Client: I have a 93-residue minibinder against a bacterial protein, a Transketolase C-terminal domain-containing protein, and I want to learn what makes it a better binder.
Target sequence: MLGKANTLREGDDITLVSCGELGHHTLEAAKLLKEKGISAQVLDMATLKPFDEEAIIKAAKKTKAIITIEEHSVNGGLGATVSQIVCANHPVFVTTIGLPDQYLVTGNSLELFAHYGLDARGIAASAQELLNRISRSSS
Starting binder: SEEARREFERKKRRFFRAYRELARYIKRIVDEGDLGAYSEEELSRLEAALLRAWSEAKSAAMAAGDEEYERLLSILRERAMEESRLLRRLMNR

In silico complex, binder last:
């Protein structure tokens, strides 16, 4: 259904939000996090317009942190939209993972994804780091 | 089994390759404005490659019991096919 998010994986500790083929890396990251005792919810956002605001608000109420993953600019995309909704409705920590704001003529490679943390290991590391920060802030 | 896991990984890679090729073709025509590159034959070829790769990857996901991947593969196939249909309508006006 257009505009409705798909829950690919349930989890209680952190929510990972992506679109399209990045769902592959996001699901693998969730499996890596499970090996470390971290339960990650994985959401696939169908579209940015229309956007499933209800799904994001529910995620913010369910987990204490959200990471968005996108292969384009971190400004004005998935991360910006999610941050705006979260801040307005149920504030939690949001971290955005993405590529620098520039046009890529030849397309993206796995090497580029690894460099900017868009692969499974990079996503898992960012999630771990964010949760560690939240833990330190609470003490 | 080990062979089933390797087969699943191979089928996933083939699916994402086909998915990217179709997406790249559509982006080239729609976003980059290369309308002269449009060909019904090429679009149909890319669609067929995607559907074959999807069918194989879905079967491998089922054999591996990976419901999360099975769901992701079906979602991506549906999106890619919808985008392809929209491009075809745009170009065949």
How does the starting design sit?

Consultant: Everything here, structures and outcomes alike, is computed by a prediction model; none of it has been tested at the bench. In the predicted complex, two binder helices do most of the work. On helix 1, Phe16 rests against target Glu21 and His24, and Arg20 forms a salt bridge with Glu21. On helix 3, Glu68 pairs with target Arg9 and also touches Leu27. Tyr69 hydrogen-bonds to His24 and Glu28, and Leu72 sits among Leu8, Gly23, His24 and Leu27. Further along, Ile75 meets Asn6, Leu76 meets Gly20, and Arg79 pairs with Asp44. In the loop before helix 3, Asp66 pairs with Lys31. This design is the first incumbent.

Client: Trial 1 is Ile75Ser + Leu76Gln, both on helix 3. Up, down or flat for predicted binding?

Consultant: Down. Ser75 gains hydrogen bonds to target Asn6 and Asp44, and Gln76 gains them to Asp44 and the backbone of Gly20. Meanwhile, binder Arg79 loses its salt bridge with Asp44. The new polar contacts perhaps don't repay the lost nonpolar surface and charge pairing. The incumbent stays.

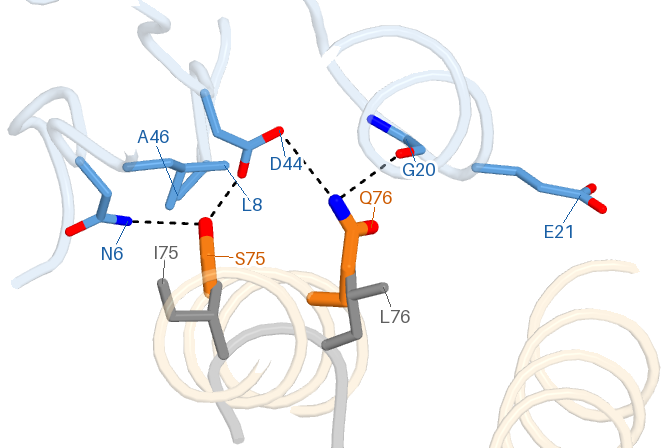
Ile75Ser + Leu76Gln, old side chains in gray and new ones in orange, with target residues including Asn6, Gly20 and Asp44 in blue. The close-ups each come from a single predicted structure, whose polar contacts are dashed; the text counts only contacts that most of the models share.

Client: Trial 2 is Arg20Met, on helix 1. Is the binder predicted to be stickier to the target?

Consultant: No, less sticky. Arg20 lies along target Glu21 and pairs with its charge. The model doesn't place the Met20 variant reliably, so its contacts can't be read. Methionine has no charge to offer Glu21, which probably matters. The starting design remains the incumbent.

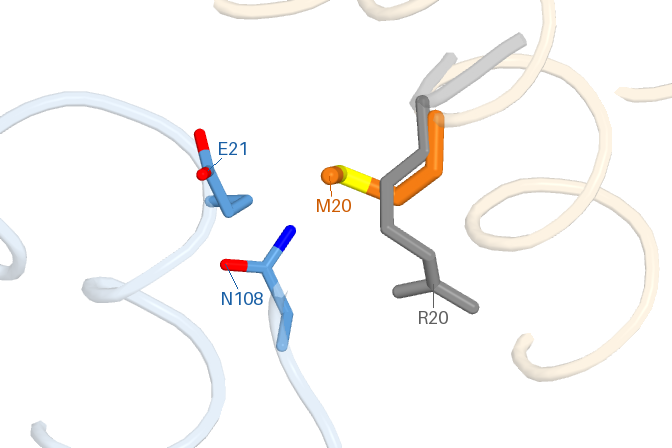
Arg20Met, with target Glu21 and Asn108.

Client: Trial 3 is Glu68Tyr + Ile75Val. Can it out-bind the incumbent, by prediction?

Consultant: No, it falls short. Tyr68 still touches target Arg9 and Leu27, but the salt bridge to Arg9 is gone. Val75 keeps the contact with Asn6, and binder Arg79 picks up a hydrogen bond to the backbone of Ala46. The missing negative charge may explain the loss, though this trial can't separate the two substitutions. Neither is kept.

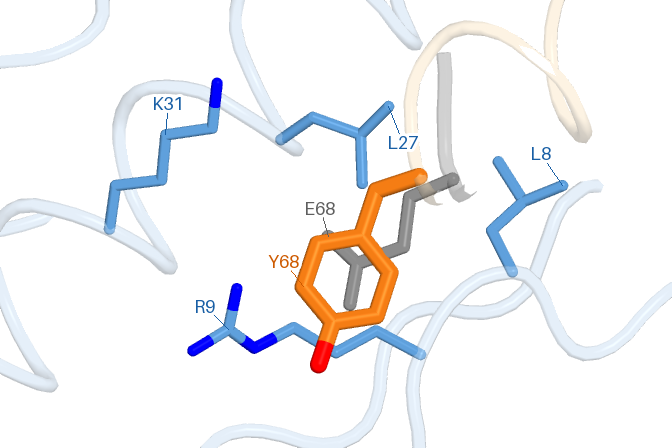
Glu68Tyr, with target Leu8, Arg9, Leu27 and Lys31.

Client: Trial 4 is Glu68Trp by itself. Does the binder become less sticky in the predictions?

Consultant: Yes, less sticky. Trp68 covers the same two target residues, Arg9 and Leu27, without the salt bridge to Arg9. Binder Arg71 also loses its hydrogen bond to the backbone of Leu8. A large aromatic surface seems a poor substitute for a negative charge here. The incumbent is unchanged.

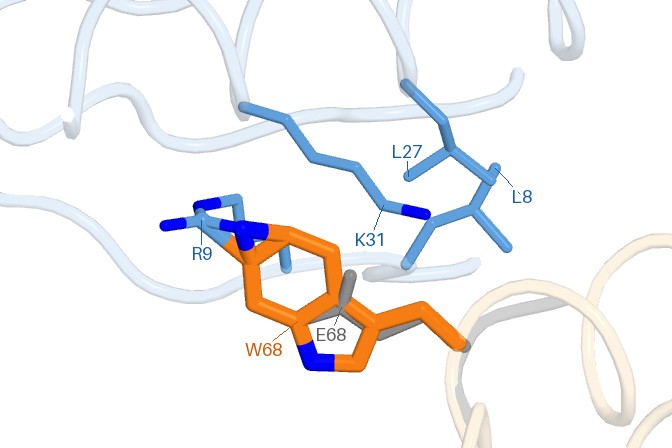
Glu68Trp, with target Leu8, Arg9, Leu27 and Lys31.

Client: Trial 5 is Glu68Lys. Tighter or looser predicted binding?

Consultant: Looser, by a wide margin. The model gives no dependable placement for this variant, so there are no contacts to compare. The likely reason is charge: lysine puts a positive group where glutamate was pairing with the positive Arg9 of the target. Glu68 stays.

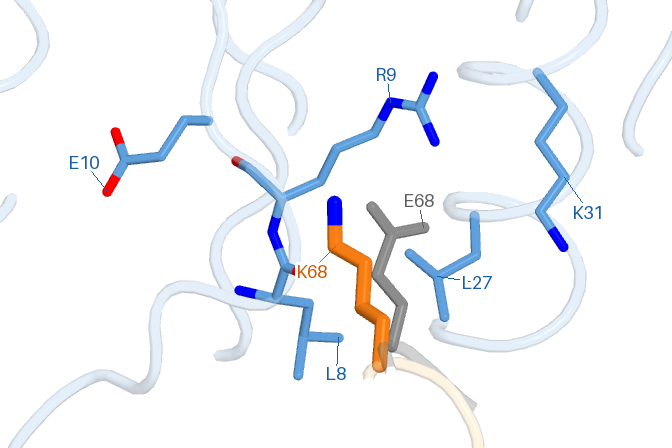
Glu68Lys laid onto the earlier design's pose, with target residues including Arg9, Leu27 and Lys31.

Client: Trial 6 is Phe16Met, on helix 1. Stronger binder, weaker binder or no change?

Consultant: No change, as far as the predictions can tell. Met16 still rests on target Glu21 but no longer reaches His24. Both side chains are large and nonpolar, which may be enough at this spot. With no gain, Phe16 stays in the incumbent.

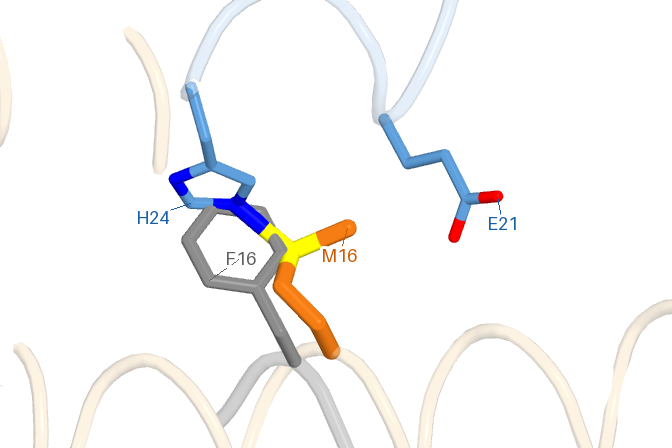
Phe16Met, with target Glu21 and His24.

Client: Trial 7 is Lys27Arg + Arg79Glu. Up, down or flat?

Consultant: Flat, by prediction. Residue 27 has no steady contact with the target before or after. At 79, the salt bridge with target Asp44 and the contact with Ala46 disappear, leaving Glu79 close to another negative charge. That looks unfavorable, so the contacts don't explain the level result. Neither substitution is carried forward.

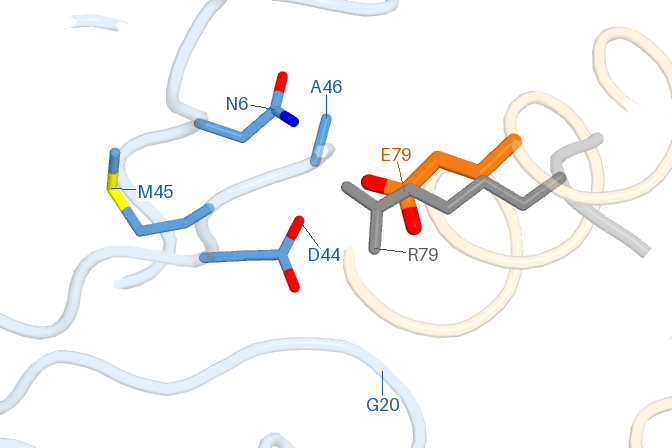
Arg79Glu, with target residues including Asp44, Met45 and Ala46.

Client: Trial 8 is Ile75Gln + Leu76Ala. Is this version predicted to be stickier?

Consultant: No, far less sticky. In the incumbent, Ile75 touches target Asn6 and Leu76 touches Gly20. The variant's pose is too uncertain to show what replaces those contacts. Both substitutions cut back nonpolar surface, one by polarity and one by size, which may be the cause; their shares can't be divided. The incumbent holds.

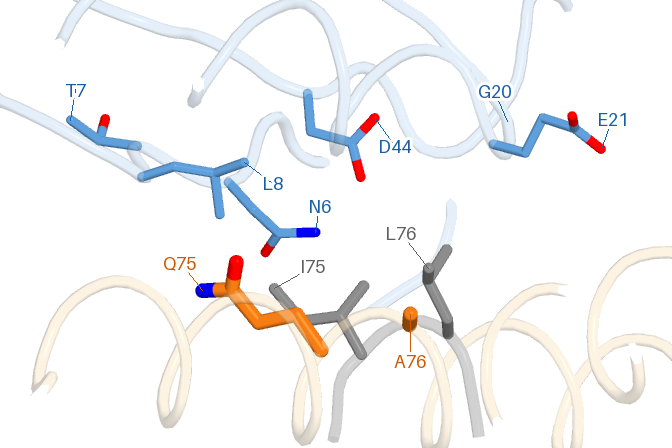
Ile75Gln + Leu76Ala, with target residues including Asn6, Gly20 and Asp44.

Client: Trial 9 is Arg20Tyr + Arg79Thr, one on each contacting helix. Can it out-bind the incumbent?

Consultant: No, it is predicted to fall far short. The arginines pair with target Glu21 and Asp44 respectively, and neither replacement carries a charge. Losing both pairings is a plausible reason, but the variant has no trustworthy pose, and the trial can't say which loss matters more. Both arginines stay.

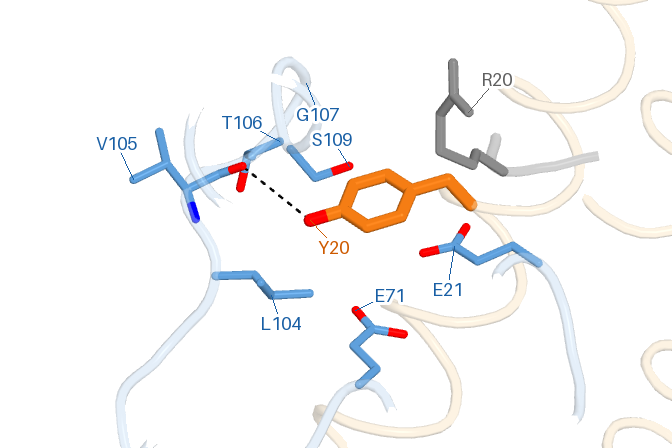
Arg20Tyr, with target residues including Glu21, Glu71 and Val105.

Client: Trial 10 is Tyr19Pro + Arg20Gln. Does the binder become less sticky?

Consultant: Yes, much less sticky in the predictions. Tyr19 makes only marginal contact with target Gly20 and Glu21, while Arg20 holds the salt bridge with Glu21. The variant's interface can't be read with confidence. Proline tends to disrupt a helix and glutamine lacks arginine's charge, so either could contribute. The incumbent is still the starting design.

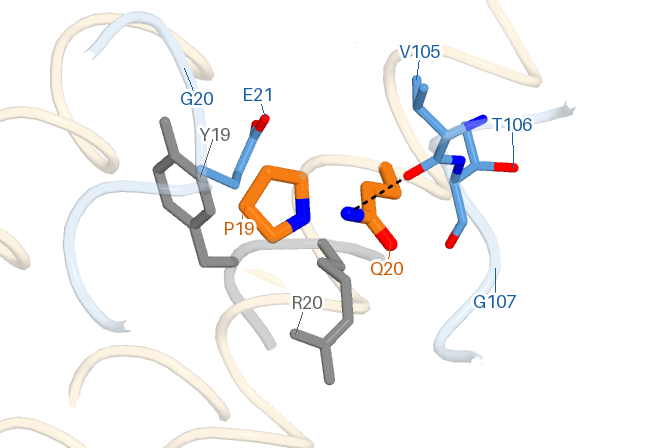
Tyr19Pro + Arg20Gln, with target residues including Gly20, Glu21 and Thr106.

Client: Trial 11 is Phe16Tyr + Glu68Leu. Tighter or looser?

Consultant: Looser, and heavily so, by prediction. Phe16 loses its purely nonpolar character, and Glu68 loses the charge that pairs with target Arg9. The second change may weigh more, but the two came together and no reliable pose is available to settle it. Both original residues remain.

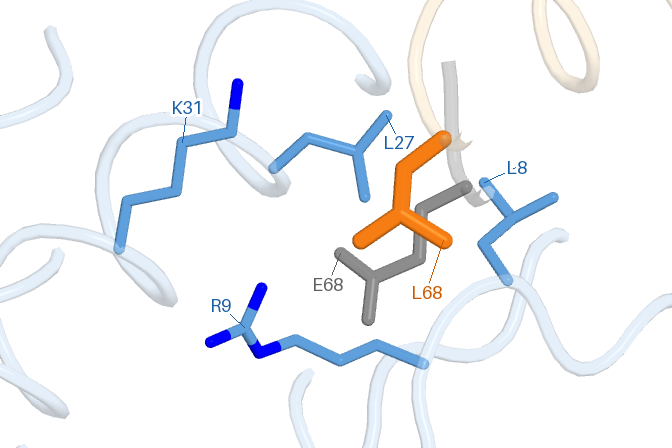
Glu68Leu, with target Leu8, Arg9, Leu27 and Lys31.

Client: Trial 12 is Ile75Val alone. Which bin: stronger, weaker or no change?

Consultant: Stronger binder, by prediction. Val75 touches target Asn6 just as Ile75 does, so the listed contacts don't explain the gain. Valine is slightly smaller and still nonpolar, and may simply fit better. The result also suggests that Glu68Tyr was the harmful half of trial 3. Val75 joins the new incumbent.

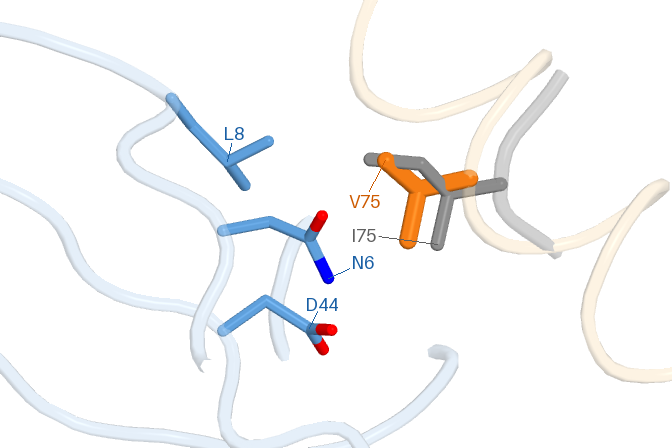
Ile75Val, with target Asn6, Leu8 and Asp44.

Client: Trial 13 adds Lys12Leu + Glu68Asp to the Val75 design. Up, down or flat?

Consultant: Up, and by a large predicted step. Lys12 had only a glancing contact with target His24 and Glu28; Leu12 settles against His24. Asp68 keeps everything Glu68 had: the salt bridge with Arg9 and the contact with Leu27. The added nonpolar contact at 12 may help, but the pair isn't separated. Both substitutions enter the incumbent.

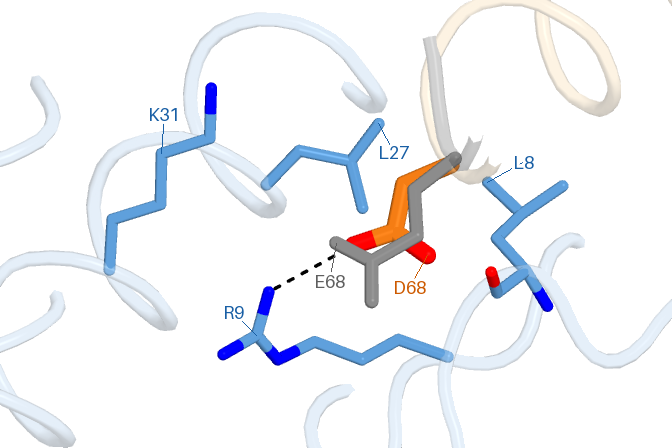
Glu68Asp, with target Leu8, Arg9, Leu27 and Lys31.

Client: Trial 14 is Leu12Asn + Arg79Trp on that incumbent. Is it predicted to be stickier?

Consultant: No, far less sticky. Asn12 gives up the nonpolar side chain facing target His24, and Trp79 gives up the charge facing Asp44. Either loss could count, but the model doesn't settle on a pose, so the damage can't be assigned. Leu12 and Arg79 stay.

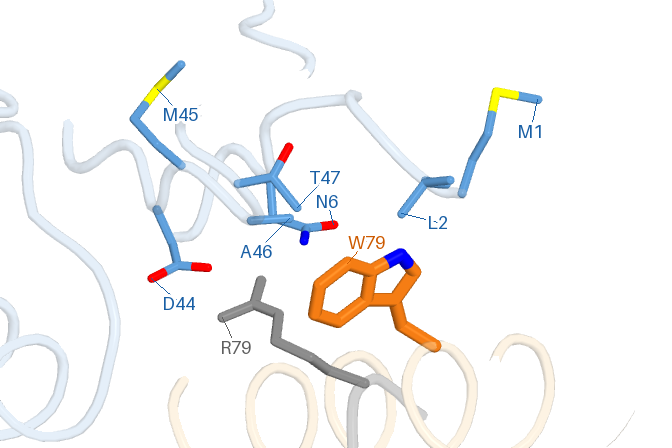
Arg79Trp, with target residues including Leu2, Asp44 and Ala46.

Client: Trial 15 is Tyr69His. Can it out-bind the incumbent?

Consultant: Yes, it is predicted to. His69 keeps a hydrogen bond to target His24 and its contact with Leu27 and Glu28. It gives up Tyr69's hydrogen bonds to Glu28 and to the backbone of His24, and binder Asp66 now lies near the like-charged Glu28. On contacts alone this looks like a loss, so the gain goes unexplained. His69 is carried forward.

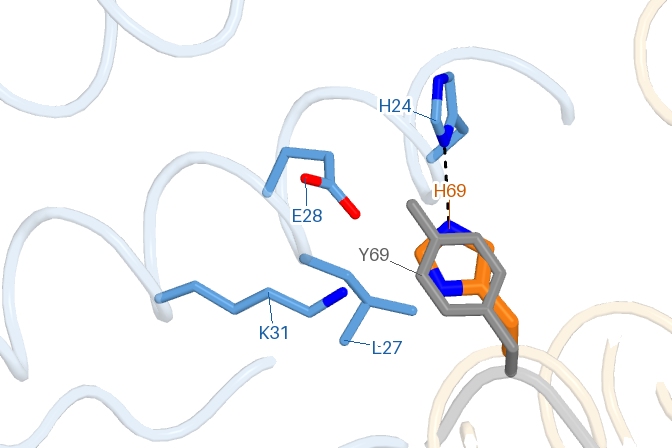
Tyr69His, with target His24, Leu27, Glu28 and Lys31.

Client: Trial 16 is Leu12His + Leu76Gln. Does the binder become less sticky?

Consultant: Yes, far less sticky by prediction. His12 still touches target His24. Gln76 swaps its contact with Gly20 for a hydrogen bond to that residue's backbone, and binder Phe16 shifts from His24 to Gly20. Both substitutions replace a nonpolar side chain with a polar one, a possible reason, though their effects can't be separated. The incumbent stands.

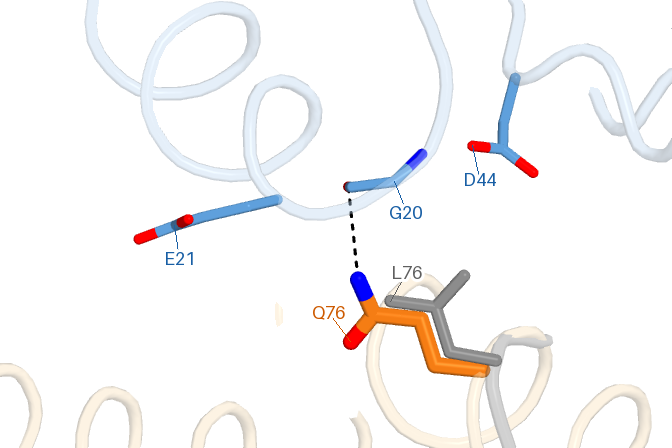
Leu76Gln, with target Gly20, Glu21 and Asp44.

Client: Which design is best overall, then?

Consultant: The one from trial 15, carrying Lys12Leu, Glu68Asp, Tyr69His and Ile75Val. It is predicted to bind far better than the start, with a confidently modelled interface. Besides the contacts already described, binder Arg5 pairs with target Glu28, and Glu82 and Glu83 touch Leu2.
Final binder: SEEARREFERKLRRFFRAYRELARYIKRIVDEGDLGAYSEEELSRLEAALLRAWSEAKSAAMAAGDEDHERLLSVLRERAMEESRLLRRLMNR

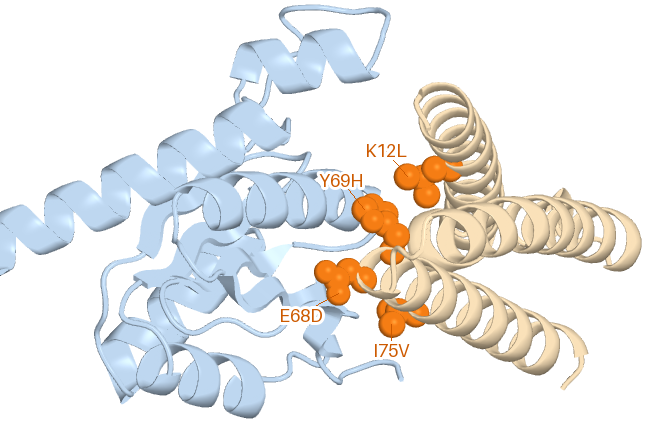
The whole final complex, with the target in pale blue, the binder in pale orange and the side chains that differ from the start as orange spheres.

Client: What does this target want from a binder?

Consultant: The predictions favor two helices that match charge with charge and keep nonpolar side chains between. Position 68 needs an acid facing target Arg9: Glu and Asp both serve, while Trp and especially Lys lose ground alone, and Tyr and Leu lose in pairs. Position 20 favors Arg opposite Glu21; Met loses alone, Tyr and Gln in pairs.

Position 75 favors a compact nonpolar residue, with Val ahead of Ile; Ser and Gln appear only in losing pairs. Leu is the safer choice at 76, since Gln and Ala also fail, though always with a partner. Leu at 12 belongs to the largest gain, and Asn and His there sit in losing pairs. Position 16 accepts Phe or Met, while Tyr is doubtful. At 69, His beats Tyr for reasons the contacts don't reveal.

Position 79 is the least settled. Arg pairs with Asp44, yet Glu is tolerated alongside Lys27Arg, while Thr and Trp fail only in pairs. Keeping Arg is the cautious choice. Asp66, Arg71 and Leu72 also make contacts, but no trial changes them, so their importance is untested. Above all, the predictions advise against a positive charge facing Arg9, and against trading the nonpolar contacts near Asn6 and Gly20 for polar ones.